# Shaping a minibinder for RNA 2',3'-cyclic phosphodiesterase

The target is RNA 2',3'-cyclic phosphodiesterase from Thermoprotei.

Target sequence: MVRLFIAIEIEDEDVLRRVIALRDEVLGCSKEREVKGVEDENIHLTLRFIGEVSESLVPAIINCLDRCSKYSQFTMELRGVGVFPSLSRPRVIWVGVKGGASELKTLRGVLDDCLRDIKRPEHQEFVPHITIARVKRRISGSCLRDFIMSHSDDLVGTSRVTKVVLKRSILKPQGPEYIDIHTVKLKGV

Starting binder: MSYFQSPMNEEEVEELFEDFLEEYEKNGKSSFTKEDLQMIISLAKRFGNLPLYRRAKRVAREYLRER

Structure prediction before any mutation:
Amino acid sequence: MVRLFIAIEIEDEDVLRRVIALRDEVLGCSKEREVKGVEDENIHLTLRFIGEVSESLVPAIINCLDRCSKYSQFTMELRGVGVFPSLSRPRVIWVGVKGGASELKTLRGVLDDCLRDIKRPEHQEFVPHITIARVKRRISGSCLRDFIMSHSDDLVGTSRVTKVVLKRSILKPQGPEYIDIHTVKLKGV
Amino acid sequence: MSYFQSPMNEEEVEELFEDFLEEYEKNGKSSFTKEDLQMIISLAKRFGNLPLYRRAKRVAREYLRER
């Protein structure tokens, strides 16, 4: 069994540094390890979660991912921050995507169609986002709320999307380790 | 603010449960509430994630059991 997902990476190094800076800012709300930051090397956008599957299915998943090569490269605009499920019960802190969201949804639709028999797509709407931190314990005071409000529509940056990556996730006590299995280049302009 | 309230996806629920386990295993307790564990159980069932569902139910019984 292998735990798999399909990811979009932040390819622009300056934009990645700005996302990391937002993670470090919100970590400032954490006094007693209430907030766990996503490691620099692990920051990504999950295009399609697959989960635990037989290793024998990896070739079929790769073949599905290869269909993305027919789609053009695009620019994603990282904008705003938010939380899931809600600010009153924050568990996931993320950076949002505005420009490029429709292109991401198109790619997700391609993957949902061809992966349907391996992993049924979730019924809920796909909301493109980049997780920067997770909340393990309640954070006292208004620090998290102030962070969300002050950055709710800030332009973080724009980054080209030139590829999609199949990753293996190994869950570890200190956080997940990701291993690249297969990369598909999107069509150039 | 369009992103303040949205349900977590399967990946996020798995990671949240692993964060709970890490804290519980290291410290003998966690800040997860009964409602948090019931949410994880309910979402695991909705996703059809049987391993997560079984693990979360077992941990919830042990964690929330009175002595």

Every structure and binding outcome here is computed, not measured.

## 1. E10K and E11A

Binder E10 forms a salt bridge with target K119, binder E11 hydrogen-bonds to target T46, and both rest against target F49. Predictions suggest that E10K and E11A make the binder far less potent than its parent, the best design so far. The variant has no reliable placement on the target. Lysine may repel K119, and alanine's side chain cannot hydrogen-bond.

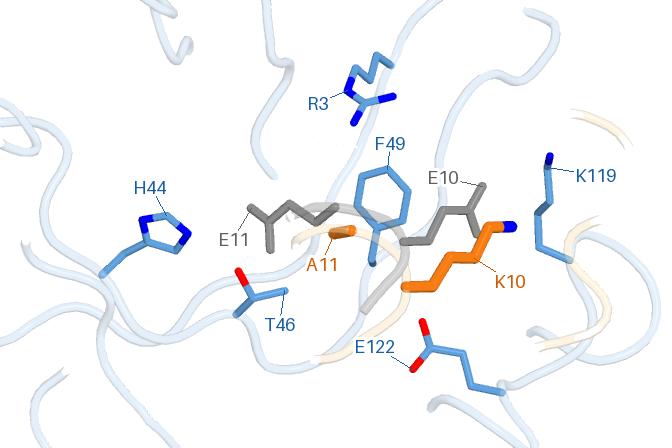
E10K and E11A, with old side chains gray, new ones orange, and target residues including T46, F49 and K119 blue. Dashes in these pictures mark polar contacts in a single prediction; the text goes by what most predictions agree on, which may be fewer bonds.

## 2. E22S and R46E

Binder E22 pairs with target K36 and lies against P173, while binder R46 grazes the target loop around H123. Given E22S and R46E, predicted binding stays about level, so the parent remains. S22 loses the salt bridge and E46 makes a backbone hydrogen bond to target R120, so the effects may be small or may cancel.

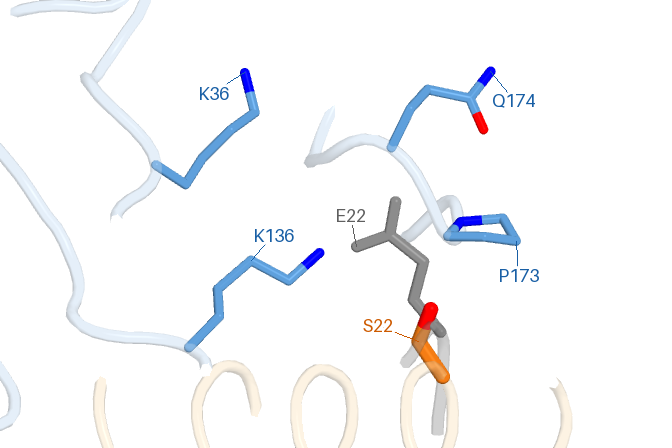
E22S beside target K36, K136 and P173.

## 3. M8G, E10Q, E12V and D36Y

Binder M8 covers the target's F84, P85 and V92, while E10, E12 and D36 engage target K119, H129 and R89/R91, respectively. With M8G, E10Q, E12V and D36Y, modelled binding comes out far weaker than the parent's. The binder sits differently, without the salt bridges from positions 10 and 36. Stripping hydrophobic and acidic anchors together probably undermines its original placement.

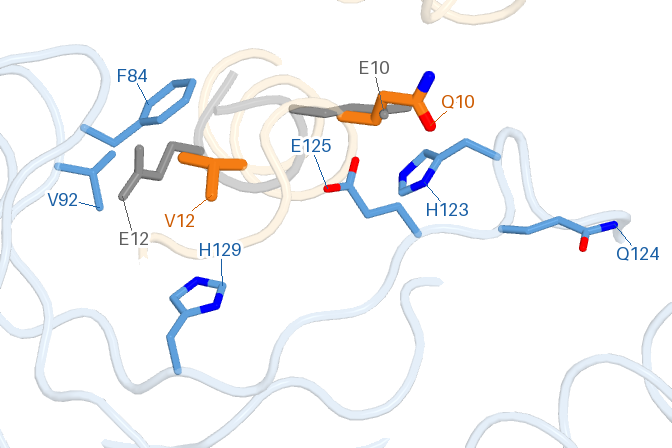
E10Q and E12V in an overlay near target F84, V92 and H123.

## 4. M8K and E14M

Binder M8 occupies the target's hydrophobic F84 patch, and binder E14 pairs with target R3. The M8K and E14M variant's predicted interaction loses strength against the parent. K8 keeps only F84, while M14 touches target F49 but forms no salt bridge. Either poorer packing or the missing charge pair could be responsible.

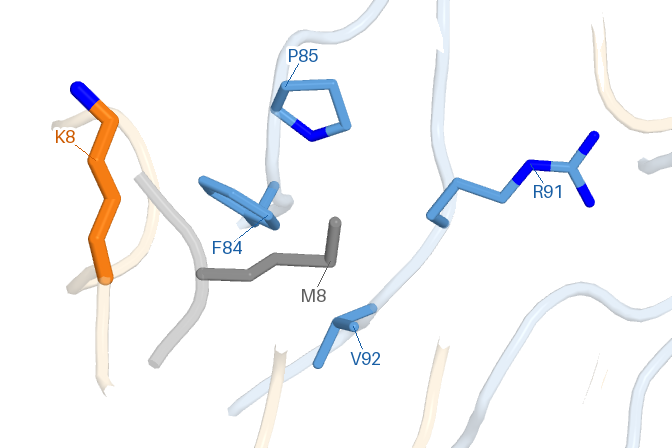
M8K beside target F84, P85 and V92.

## 5. F4G and R46Q

Binder F4 nestles against target L87, I148 and M149, whereas binder R46 makes only glancing contact. F4G and R46Q are predicted to leave the binder about as potent as the parent, and are not kept. G4 merely brushes the target and Q46 has no lasting contact, suggesting that the aromatic ring contributes little.

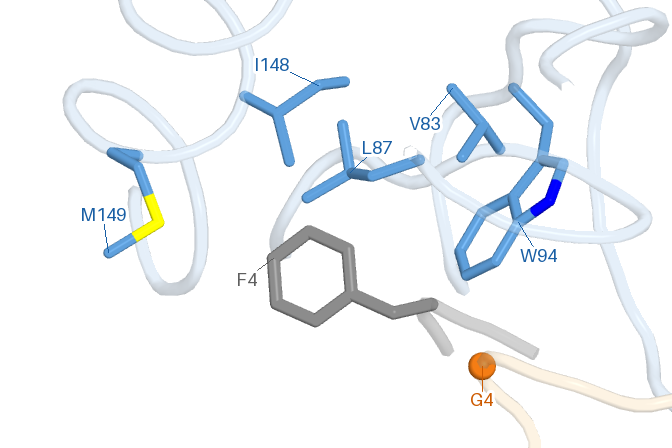
F4G near target L87, I148 and M149.

## 6. P7G and R46Q

Binder P7 and R46 both skim target Q124. Given P7G and R46Q, predicted binding rises, and this design becomes the parent. G7 lightly touches target F84, Q124 and H129, and Q46 grazes target H123, which hardly explains the gain. Glycine may let the loop settle more comfortably, but neither substitution is tested alone.

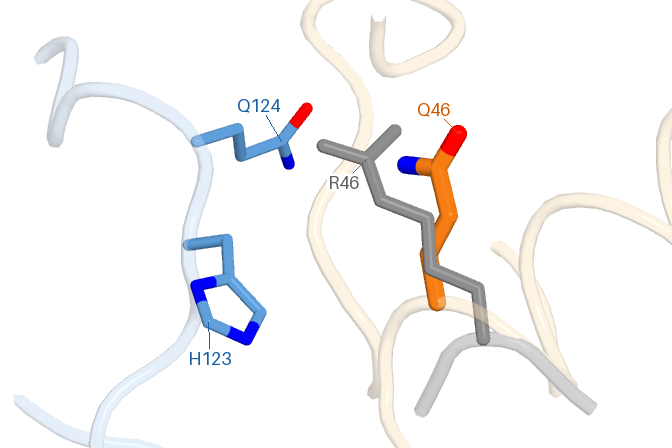
R46Q beside target H123 and Q124.

## 7. G7D, E15D, E35Q and D36E

Binder G7 and E35 make faint contacts, E15 leans on target R134, and D36 bridges target R89 and R91. With G7D, E15D, E35Q and D36E, computed binding comes out far weaker. The binder adopts another pose, in which D7 hydrogen-bonds to target H129 and T131 and binder D15 disengages. The new acid at position 7 may compete for the site that binder E12 normally uses.

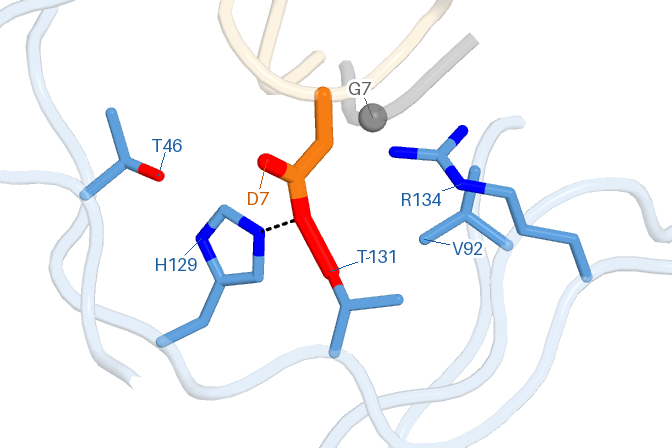
G7D in an overlay near target H129, T131 and R134.

## 8. M8L and N27H

Binder M8 sits on target F84, P85 and V92, and binder N27 just reaches target R137. The M8L and N27H variant roughly keeps the parent's predicted strength and is set aside. H27 finds no steady partner. L8 reproduces methionine's contacts, so the patch seems to accept either hydrophobic side chain.

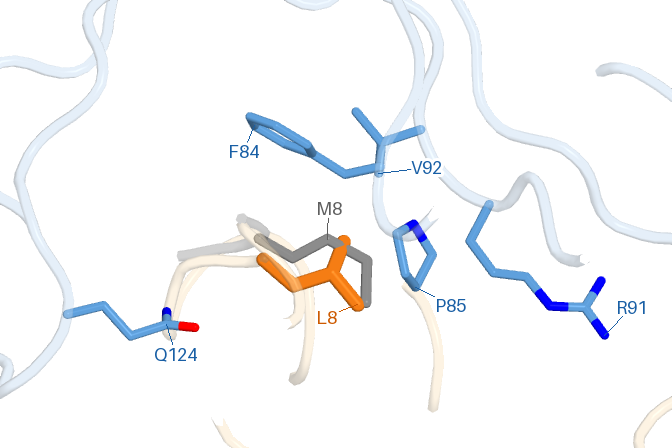
M8L against target F84, P85 and V92.

## 9. E12R, E23F, F32D and E35I

Binder E12 hydrogen-bonds to target H129 and T131, and E23 pairs with target R137. Binder F32 lies on target R91, and E35 skims target R89. In the prediction, E12R, E23F, F32D and E35I render the binder far less potent. No dependable pose emerges. Arginine plausibly suits E12's site poorly in both size and charge, though any of the four could contribute.

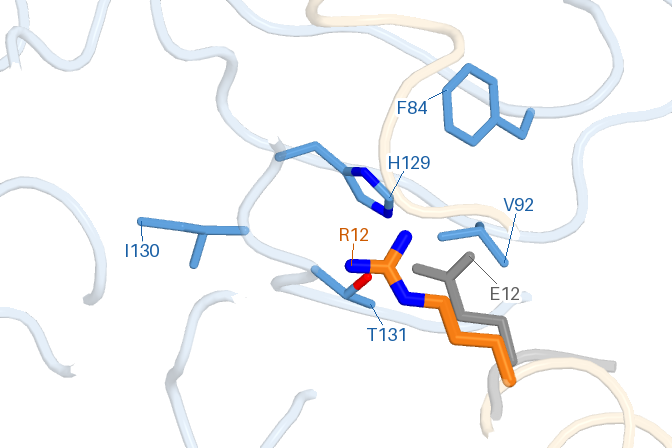
E12R in an overlay near target V92, H129 and T131.

## 10. M8L, N27H, S31G and F32W

M8L and N27H return, joined by S31G and F32W. In the parent, S31 hydrogen-bonds to the backbone of target K136, and F32 rests on target R91. Predicted binding rises, and all four pass into the new parent.

W32 retains the R91 contact and takes over the bond to K136, while binder H27 and E23 now engage target R33. Since the first pair made little difference in design 8, the changes at 31 and 32 probably matter, perhaps by helping the end of the first helix meet the target.

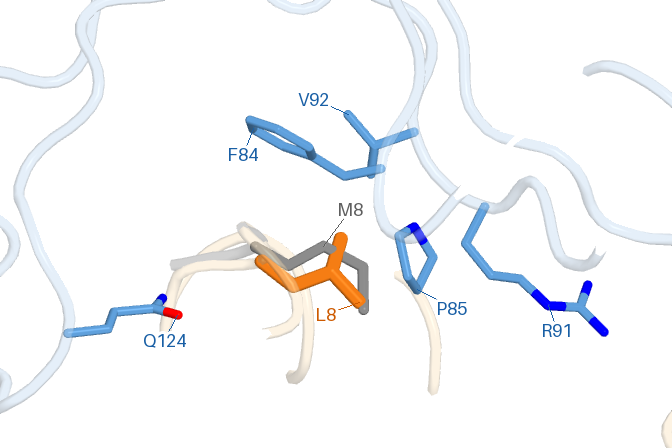
M8L among target F84, P85, V92 and Q124.

## 11. Y3I, E14G, S30K and Q46R

Binder E14 forms a salt bridge with target R3, while binder Y3, S30 and Q46 touch little or nothing. With Y3I, E14G, S30K and Q46R, modelled binding comes out far weaker. G14 loses the bridge, and its neighbours E11 and E15 also shed polar contacts. Glycine may loosen the helix, and the added positive charges may clash with this basic surface.

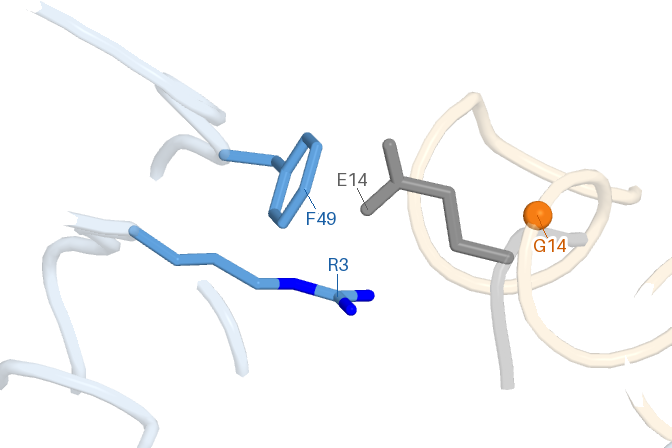
E14G beside target R3 and F49.

## 12. E22Q and F47V

Binder E22 pairs with target K36, and binder F47 lies against target E122. The E22Q and F47V variant's computed interaction loses strength. Q22 hydrogen-bonds to the backbone of target K172 instead, V47 scarcely reaches E122, and binder D19 and E23 lose salt bridges. Design 2 tolerated losing E22's charge, which points toward F47V, although that was on an earlier parent.

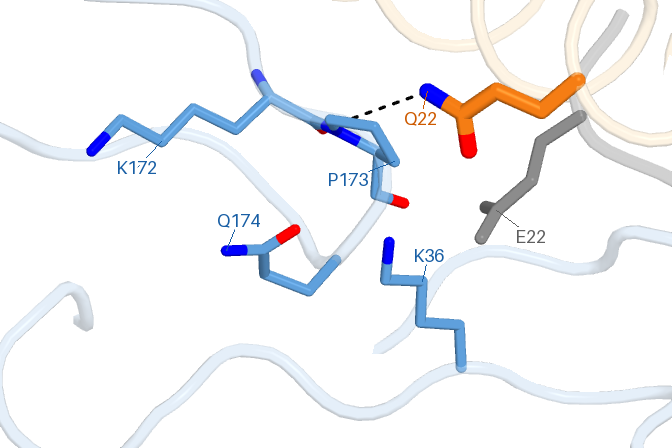
E22Q near target K36, K172 and P173.

## 13. E10N and L16E

Binder E10 pairs with target K119, and binder L16 lies along target R91 and R134. E10N and L16E are predicted to make the binder less potent. N10 loses its salt bridge, while E16 gains one with R91 but leaves R134. The new charge pair apparently cannot repay the lost contacts.

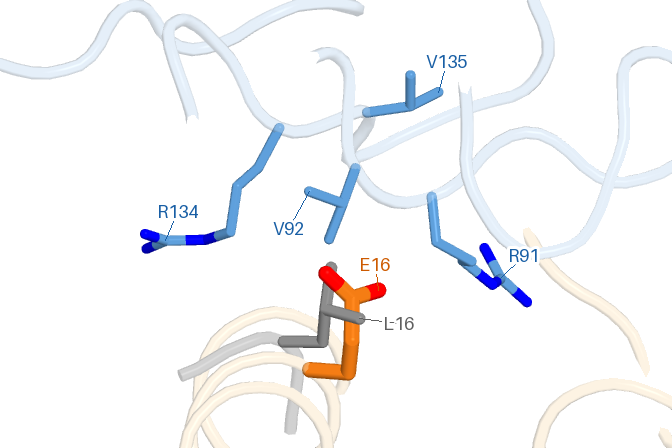
L16E beside target R91 and R134.

## 14. E15D and R67Q

Binder E15 bridges target R3 and R134 and hydrogen-bonds to target Y178, while binder R67 has no steady contact. Given E15D and R67Q, predicted binding stays about level, and the parent stands. D15 misses Y178 but keeps both salt bridges, suggesting that charge matters more than reach here.

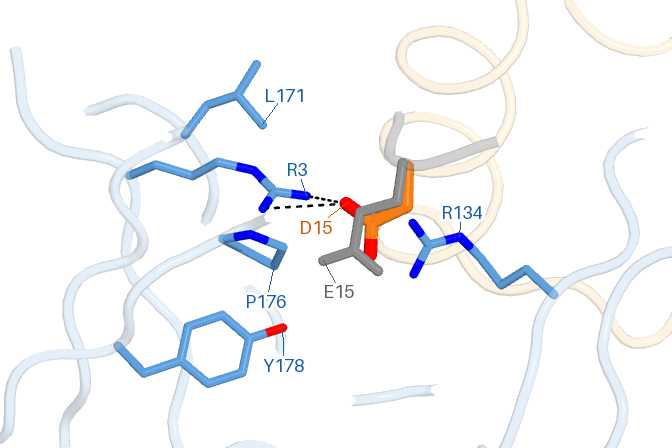
E15D near target R3, R134 and Y178.

## 15. Y3K, H27Y, W32F and E62Q

Binder H27 engages target R33, W32 contacts target R91 and K136, and binder Y3 and E62 lack steady partners. With Y3K, H27Y, W32F and E62Q, computed binding comes out about equal, leaving the parent in place. Y27 still hydrogen-bonds to R33, and F32 rests on R91 and K136. Tryptophan's hydrogen bond thus looks dispensable, perhaps offset by a new backbone bond from binder G31 to R91.

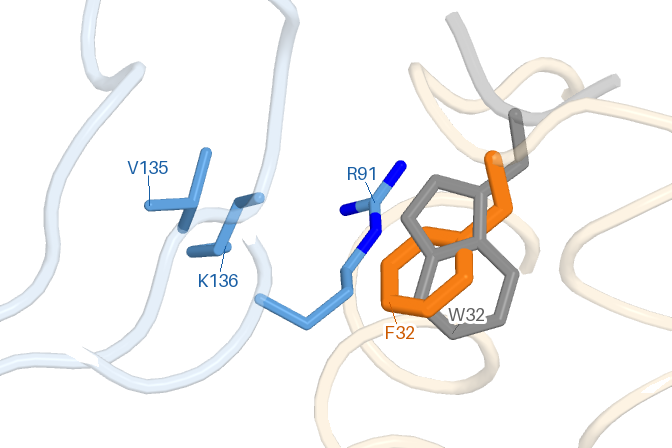
W32F beside target R91, V135 and K136.

## 16. Q5L, E15D, W32F and E35R

Binder Q5 grazes target Q124 and E35 rests on target R89, while binder E15 and W32 hold the contacts just described. The Q5L, E15D, W32F and E35R variant loses much of the parent's predicted strength. The pose shifts, and F32 and R35 have no lasting contact. E15D and W32F were each tolerated earlier, so repulsion between binder R35 and target R89 is a plausible, unproven cause.

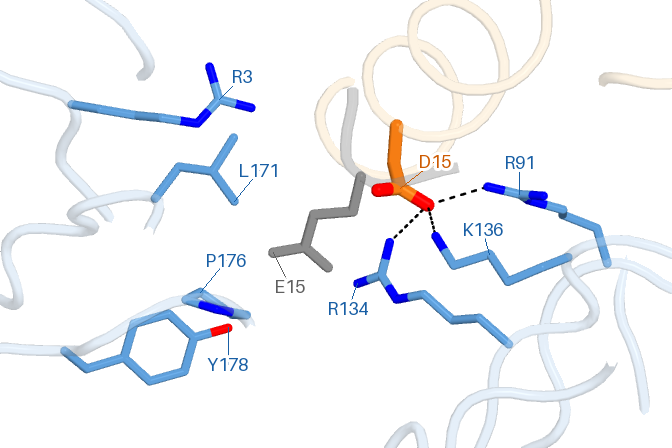
E15D with target R3, R91, R134 and K136.

## 17. L8V, E12Q, L16E and F47L

Binder L8 covers the target's F84 patch, E12 bonds to target H129 and T131, L16 meets target R91 and R134, and F47 meets target E122. L8V, E12Q, L16E and F47L are expected to render the binder far less potent. The variant cannot be placed reliably, so contacts offer no explanation. Reduced hydrophobic packing and the loss of E12's charge may add up.

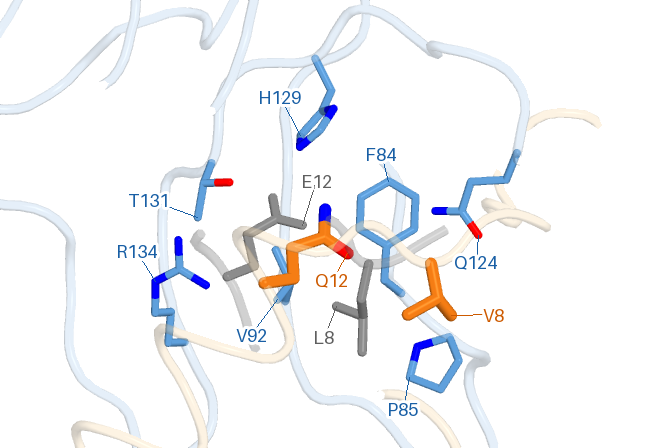
E12Q and L8V near target F84, V92, H129 and T131.

## What the target wants

The best design by prediction is design 10, carrying P7G, M8L, N27H, S31G, F32W and R46Q.

Final binder: MSYFQSGLNEEEVEELFEDFLEEYEKHGKSGWTKEDLQMIISLAKQFGNLPLYRRAKRVAREYLRER

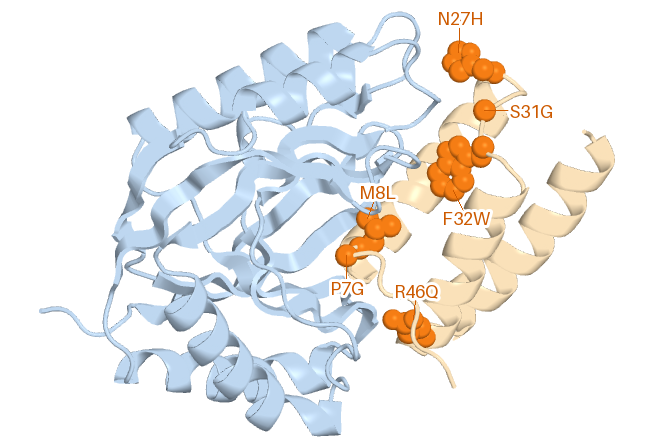
The final complex, with the target pale blue, the binder pale orange, and side chains that differ from the start as orange spheres.

The predictions favor an acidic first helix laid along the target's basic surface. Binder E10, E14, E15, D19, E22 and E23 form salt bridges, joined by D36 in the second helix. Binder E11 hydrogen-bonds to target H44 and T46, and binder E12 to target H129 and T131. Aspartate can serve at position 15, and position 22 tolerated serine in the starting binder.

Around those acids, the favored binder has leucine or methionine at 8, leucine at 16, and aromatic rings at 32 and 47. Histidine or tyrosine at 27 can reach target R33. Glycines at 7 and 31 accompany the gains, while the side chains at 3 and 4 seem to matter little.

The predictions disfavor designs that remove acids from positions 10 to 14, put positive charge at 10, 12 or 35, or shrink or charge the hydrophobic contacts at 8, 16 and 47. Because every design changes several residues, each of these position-level lessons is an inference.